The target is RAD52 motif-containing protein 1-like, from Gastropoda.

Target sequence: MASDVEIIEFQIPTCNRKNLFVTNIPVSQSEAEIYHQLDNCFSKYGLLHEIQIFRHGGPASHEQPSNAMYAFVKFYSSMAARKAKEQLNDQLTIAGNLCKIAFAKRRNLQTLSRPLHLSKCVELANFYLGFNGWSSKVTKLEEDKDVLPVDGVSKVRYFCVVSLCVAHHNLSCDGLGAWEETYNKADPMSRVGVTAKSKKLSQQRALENAFSKLLIIVLGNGKVSVEVNTTLTEQILRTNHVDDSELLKVNEVDHKLAPDSENEDFDQSDLDGANLQILQELEDT

Starting minibinder sequence: GFRSLARLLEEHPNLSARFVIRIIELIADDGGSASDEDIEAIRAVIRRLFPDEREAQAILEVLERAR

All structures and outcomes below come from computational prediction, not from measurement.

The first mutant, G1H/L15P, is predicted to be a worse binder than the starting design. In that design, the binder's Gly1 hydrogen-bonds through its backbone to target Ser3, and its loop residue Leu15 rests against target Ile7. The mutant cannot be placed reliably on the target. Proline may distort the loop and weaken a hydrophobic contact, but the two swaps cannot be separated.

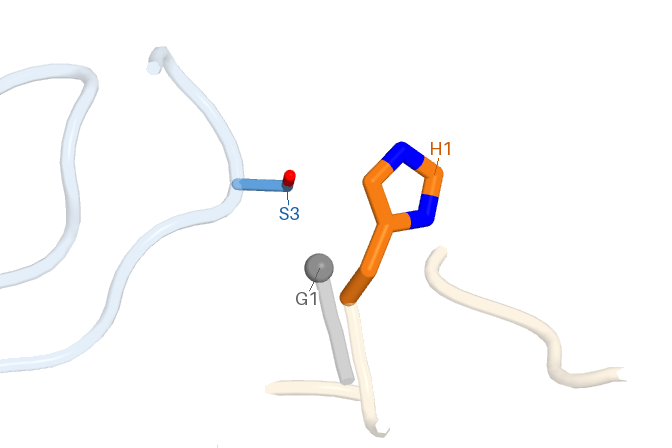
G1H beside target Ser3, with the old side chain in gray, the new one in orange and target residues in blue. Only one of the repeated predictions is pictured each time, with dashes for its possible hydrogen bonds; a bond that most other predictions lack is treated as absent in the text.

In the S16Q/I23T variant, the modelled interaction with the target is weakened. Binder Ser16, in the loop, only grazes target Thr230, while Ile23 in helix 2 lightly brushes target Val5, Ile7 and Ile217. No dependable bound structure emerges. A polar threonine may be a poor match for that hydrophobic cluster, though the glutamine could also be responsible.

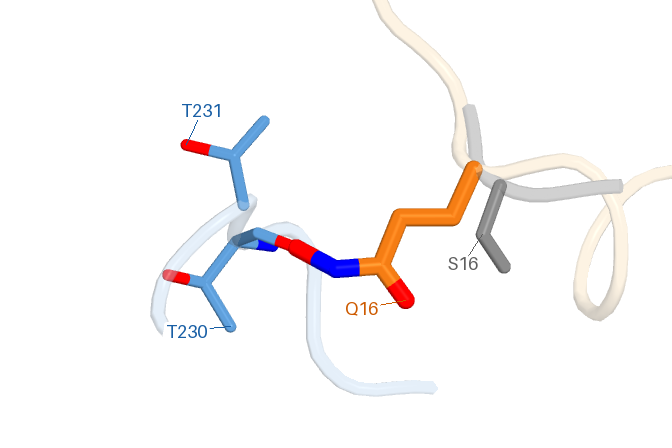
S16Q with target Thr230 and Thr231.

Judged against the incumbent, still the starting design, G1E/L26S confers diminished predicted binding. The swaps replace the binder glycine that bonds to target Ser3 and the helix 2 leucine that lies against target Ser225. Again the binding mode is uncertain. Serine offers much less packing surface than leucine, and glutamate adds charge and restricts the backbone at the terminus, so either could contribute.

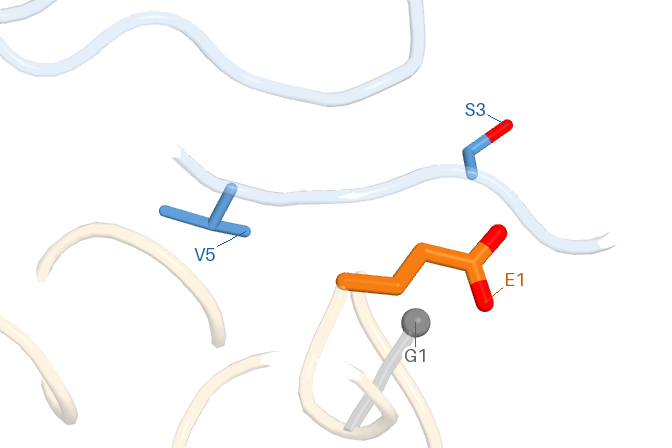
G1E with target Ser3 and Val5.

With L8V in place, predicted binding stays level. Leu8 in the binder's helix 1 covers target Val5, Glu6 and Ile7. The shorter valine lets go of Glu6 but keeps the hydrophobic partners, which may be why it is tolerated. Binder His12 also gains a hydrogen bond to target Glu9, with no clear benefit. The starting design remains the incumbent.

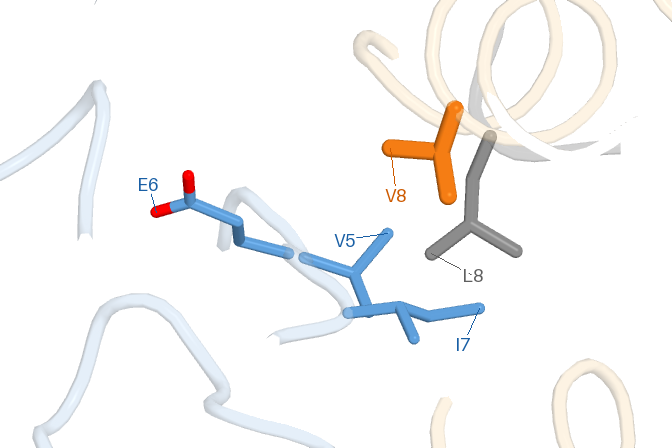
L8V with target Val5, Glu6 and Ile7.

In comparison to the incumbent, the binder carrying F19W shows a predicted loss of affinity. Phe19 in helix 2 sits against target Leu215, Ile217 and Glu227, all on strands. With tryptophan there, the complex cannot be modelled with confidence. A plausible reading is that the larger ring does not fit between the helix and this surface.

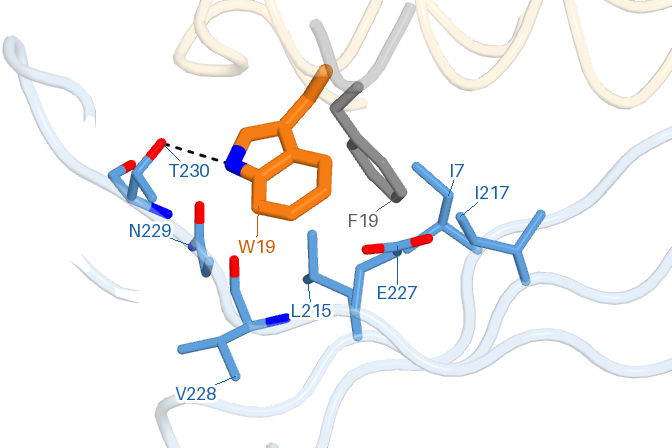
F19W with nearby target residues, including Leu215, Ile217 and Glu227.

S4W/L5V is probably a worse binder, according to the prediction. In helix 1, binder Ser4 hydrogen-bonds to the backbone of target Val5, which binder Leu5 only skims. The mutant has no trustworthy placement. Tryptophan removes the small hydroxyl group and adds considerable bulk, and valine is less at home in a helix than leucine, but neither swap is tested alone.

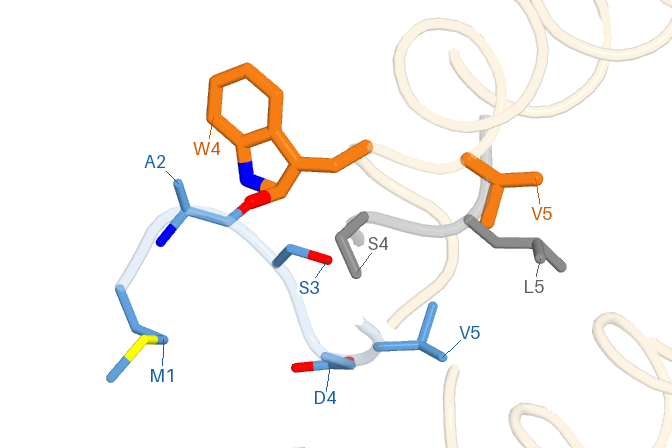
S4W/L5V with target residues Met1 through Val5.

In the L8I/I27F variant, the computed interaction is weakened. Binder Leu8 contacts target Val5, Glu6 and Ile7, and Ile27 in helix 2 also leans on Val5. How the mutant would dock is unresolved. Since position 8 accepts valine, which branches just as isoleucine does, suspicion falls more on the bulky phenylalanine, although this pair cannot settle the question.

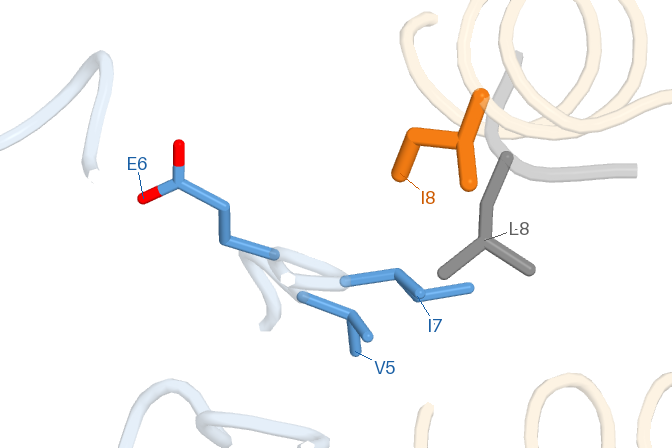
L8I with target Val5, Glu6 and Ile7.

Judged against the incumbent, F19V confers greatly improved predicted binding. Where the binder's phenylalanine touches target Leu215, Ile217 and Glu227, valine touches only Leu215, but its neighbours gain contacts. Binder His12 hydrogen-bonds to target Glu9, the backbone of binder Asn14 bonds to target Asn229, and binder Leu15 reaches target Leu215.

Together with the tryptophan result, this suggests that a large ring at position 19 holds the binder away from the target, while a compact side chain lets the adjoining loop settle. The F19V mutant becomes the incumbent.

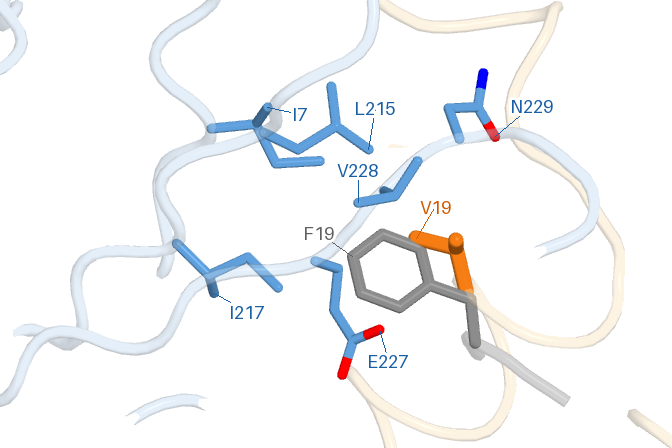
F19V with nearby target residues, including Leu215, Ile217, Glu227 and Asn229.

With R7K in place, binding is expected to stay level. Arg7 in the binder's helix 1 lies close to target Arg17, and lysine keeps the same positive charge there, so any repulsion presumably persists. Binder Ser4 gains a hydrogen bond to the backbone of target Asp4, while binder Leu15 loses touch with target Leu215. The swap is not kept.

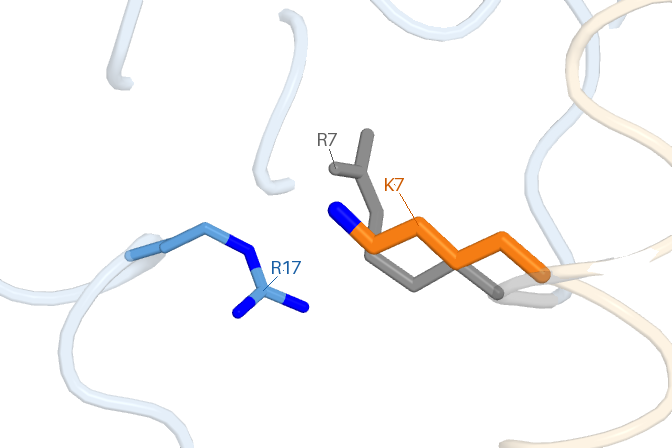
R7K with target Arg17.

In comparison to the incumbent, the binder carrying S4N shows no change in predicted affinity. Asparagine preserves the serine's hydrogen bond to the backbone of target Val5 and also rests against target Asp4. Farther away, binder Leu26 picks up target Leu219. One small hydrogen-bonding side chain seems able to stand in for another here, and the incumbent is unchanged.

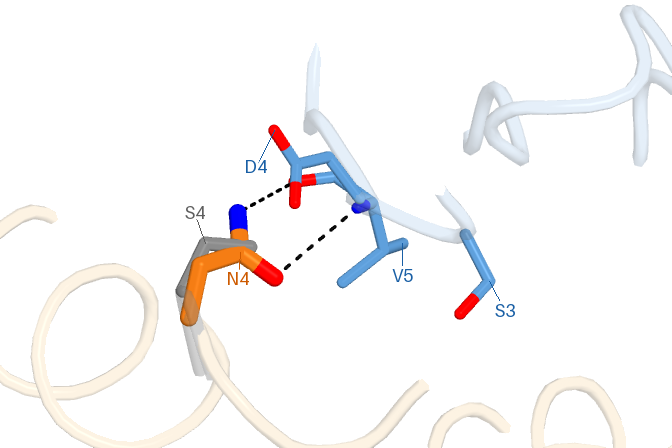
S4N with target Ser3, Asp4 and Val5.

R22A is modelled as a roughly neutral change. Arg22 in the binder's helix 2 lies along target Glu227 and forms a salt bridge with it, whereas alanine keeps only the packing. Binder Val19 now touches Glu227 and binder Leu26 reaches target Leu219 and Lys223, while binder Leu15 leaves target Leu215. Either the new contacts compensate or the salt bridge contributes little. The swap is not carried forward.

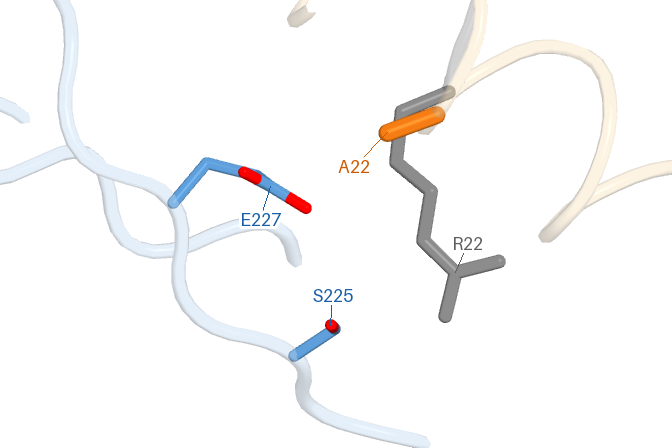
R22A with target Ser225 and Glu227.

In the L8M/E11Y variant, the predicted interaction is preserved. In helix 1, methionine keeps the leucine's contacts with target Val5 and Glu6 but not with Ile7. Tyrosine trades binder Glu11's salt bridge to target Arg17 for packing against target Cys15. Binder His12 gains a hydrogen bond to the backbone of target Ile7, while binder Leu15 loses contact with that residue. The gains and losses may cancel, and neither swap is kept.

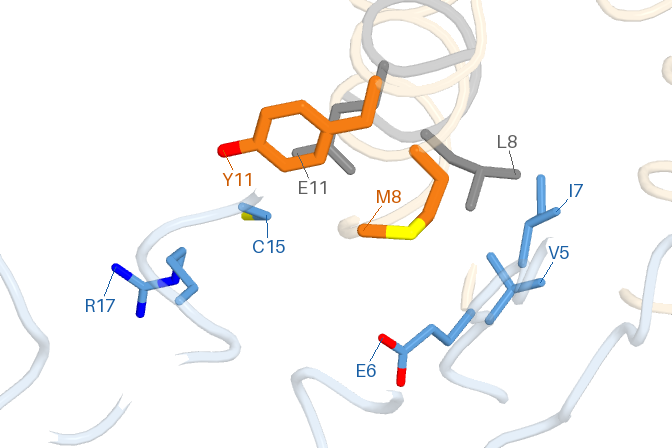
L8M/E11Y with target Val5, Glu6, Ile7, Cys15 and Arg17.

Judged against the incumbent, I23V/A44P confers improved binding in the model. Binder Ile23 by now rests on target Ile7, and the smaller valine lies against target Ile217 instead. Binder His12 gains a hydrogen bond to the backbone of Ile7. Position 44, in the binder's helix 3, has no lasting contact with the target as either alanine or proline.

Valine is close to threonine in shape but stays hydrophobic, and it may help helix 2 sit snugly. An indirect effect of the proline cannot be excluded, however. Both swaps join F19V in the new incumbent.

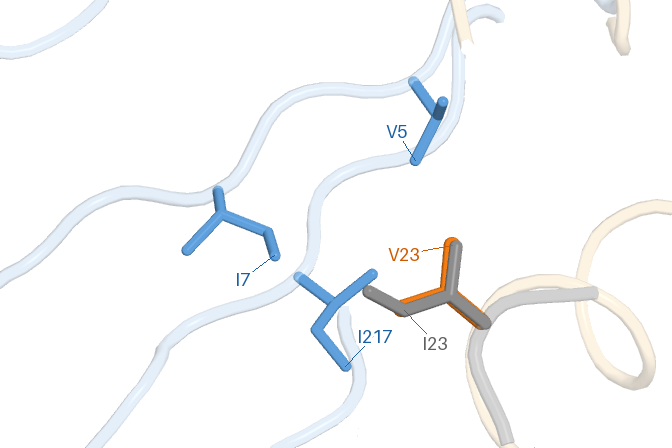
I23V with target Val5, Ile7 and Ile217.

With R18E in place, computed binding stays level. Arg18 in the binder's helix 2 forms a salt bridge with target Glu227 and a hydrogen bond to the backbone of target Val228. Glutamate reverses the charge and makes no persistent contact. The contacts do not explain why this costs so little, and the incumbent keeps its arginine.

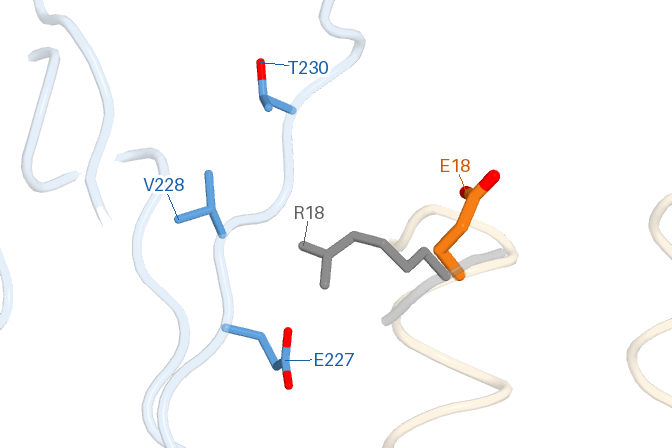
R18E with target Glu227, Val228 and Thr230.

In comparison to the incumbent, the binder carrying S4N/L8V shows a gain in predicted affinity. Binder Asn4 retains the hydrogen bond to the backbone of target Val5 and adds packing against target Asp4. Binder Val8 holds target Val5 and Ile7 while releasing Glu6, and binder Leu15 loses its contact with Ile7.

Each swap alone is neutral in an earlier design, with the same direct contacts. The gain may therefore depend on their pairing or on the swaps adopted since, and neither can take the credit. This mutant becomes the incumbent.

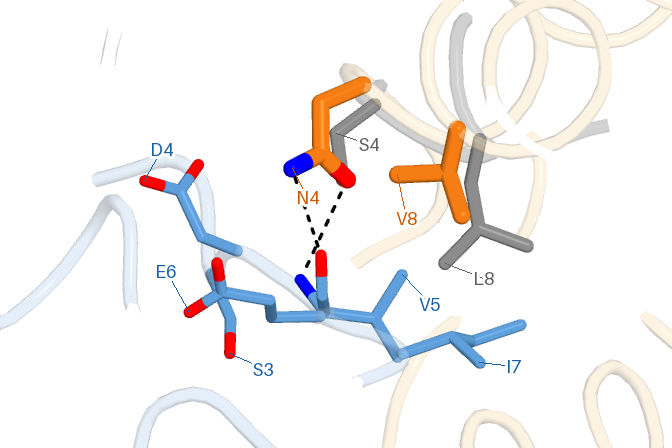
S4N/L8V with target residues Ser3 through Ile7.

S16R/R22K is likely a neutral change, going by the prediction. In the binder's loop, arginine keeps Ser16's backbone hydrogen bond to target Asn229, lies against Asn229 and Thr230, and forms a salt bridge with target Glu234. Binder Lys22 still touches target Glu227 but lacks the arginine's salt bridge. Binder Arg18 also gains a hydrogen bond to the backbone of target Thr230. These added contacts bring no net benefit, and the swaps are not kept.

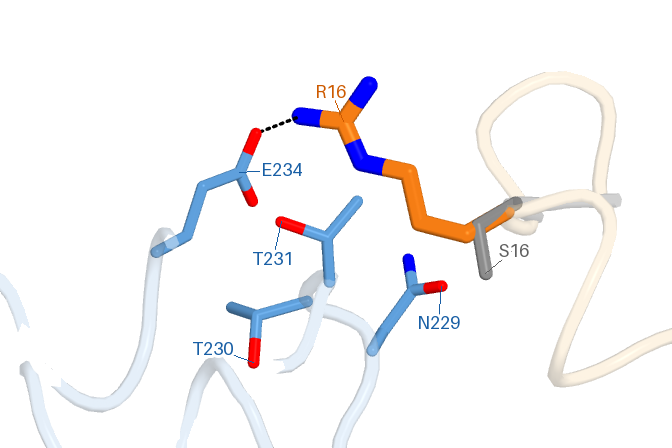
S16R with target Asn229, Thr230, Thr231 and Glu234.

The best design overall carries S4N/L8V/F19V/I23V/A44P. It has a confidently modelled interface and is predicted to bind far better than the starting design.

Final sequence: GFRNLARVLEEHPNLSARVVIRVIELIADDGGSASDEDIEAIRPVIRRLFPDEREAQAILEVLERAR

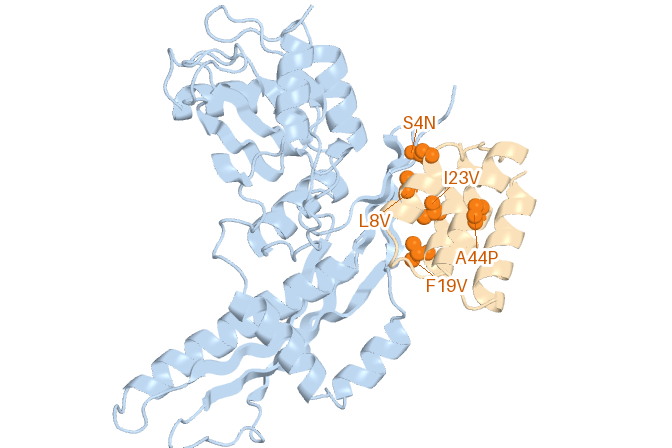
The final complex, with the target in pale blue, the binder in pale orange and the side chains that differ from the start as orange spheres.

The predictions favor a binder that covers the target's hydrophobic patch of Val5, Ile7, Leu215 and Ile217 with compact aliphatic side chains. The clearest preference is at binder position 19, where valine does far better than phenylalanine and tryptophan does worse. Valines at binder positions 8 and 23 also suit the patch, though their gains come only in paired swaps. Binder Leu15, Leu26 and Ile27 complete the hydrophobic face.

Around that patch, the favored design uses a small polar side chain at position 4 to bond to the backbone of target Val5, and His12 to bond to target Glu9 and the backbone of Ile7. The backbones of binder Gly1, Asn14 and Ser16 hold target Ser3 and Asn229, and binder Asp30 engages target Asn221 and Lys223, although that position is untested. Salt bridges from binder positions 11, 18 and 22 appear individually dispensable, and adding one from position 16 brings no net gain in the pair tried.

The main thing to avoid is a large ring at binder position 19. On the weaker evidence of paired swaps, the predictions also disfavor bulky aromatics at positions 4 and 27, small polar residues at 23 and 26, proline at 15, and replacing Gly1.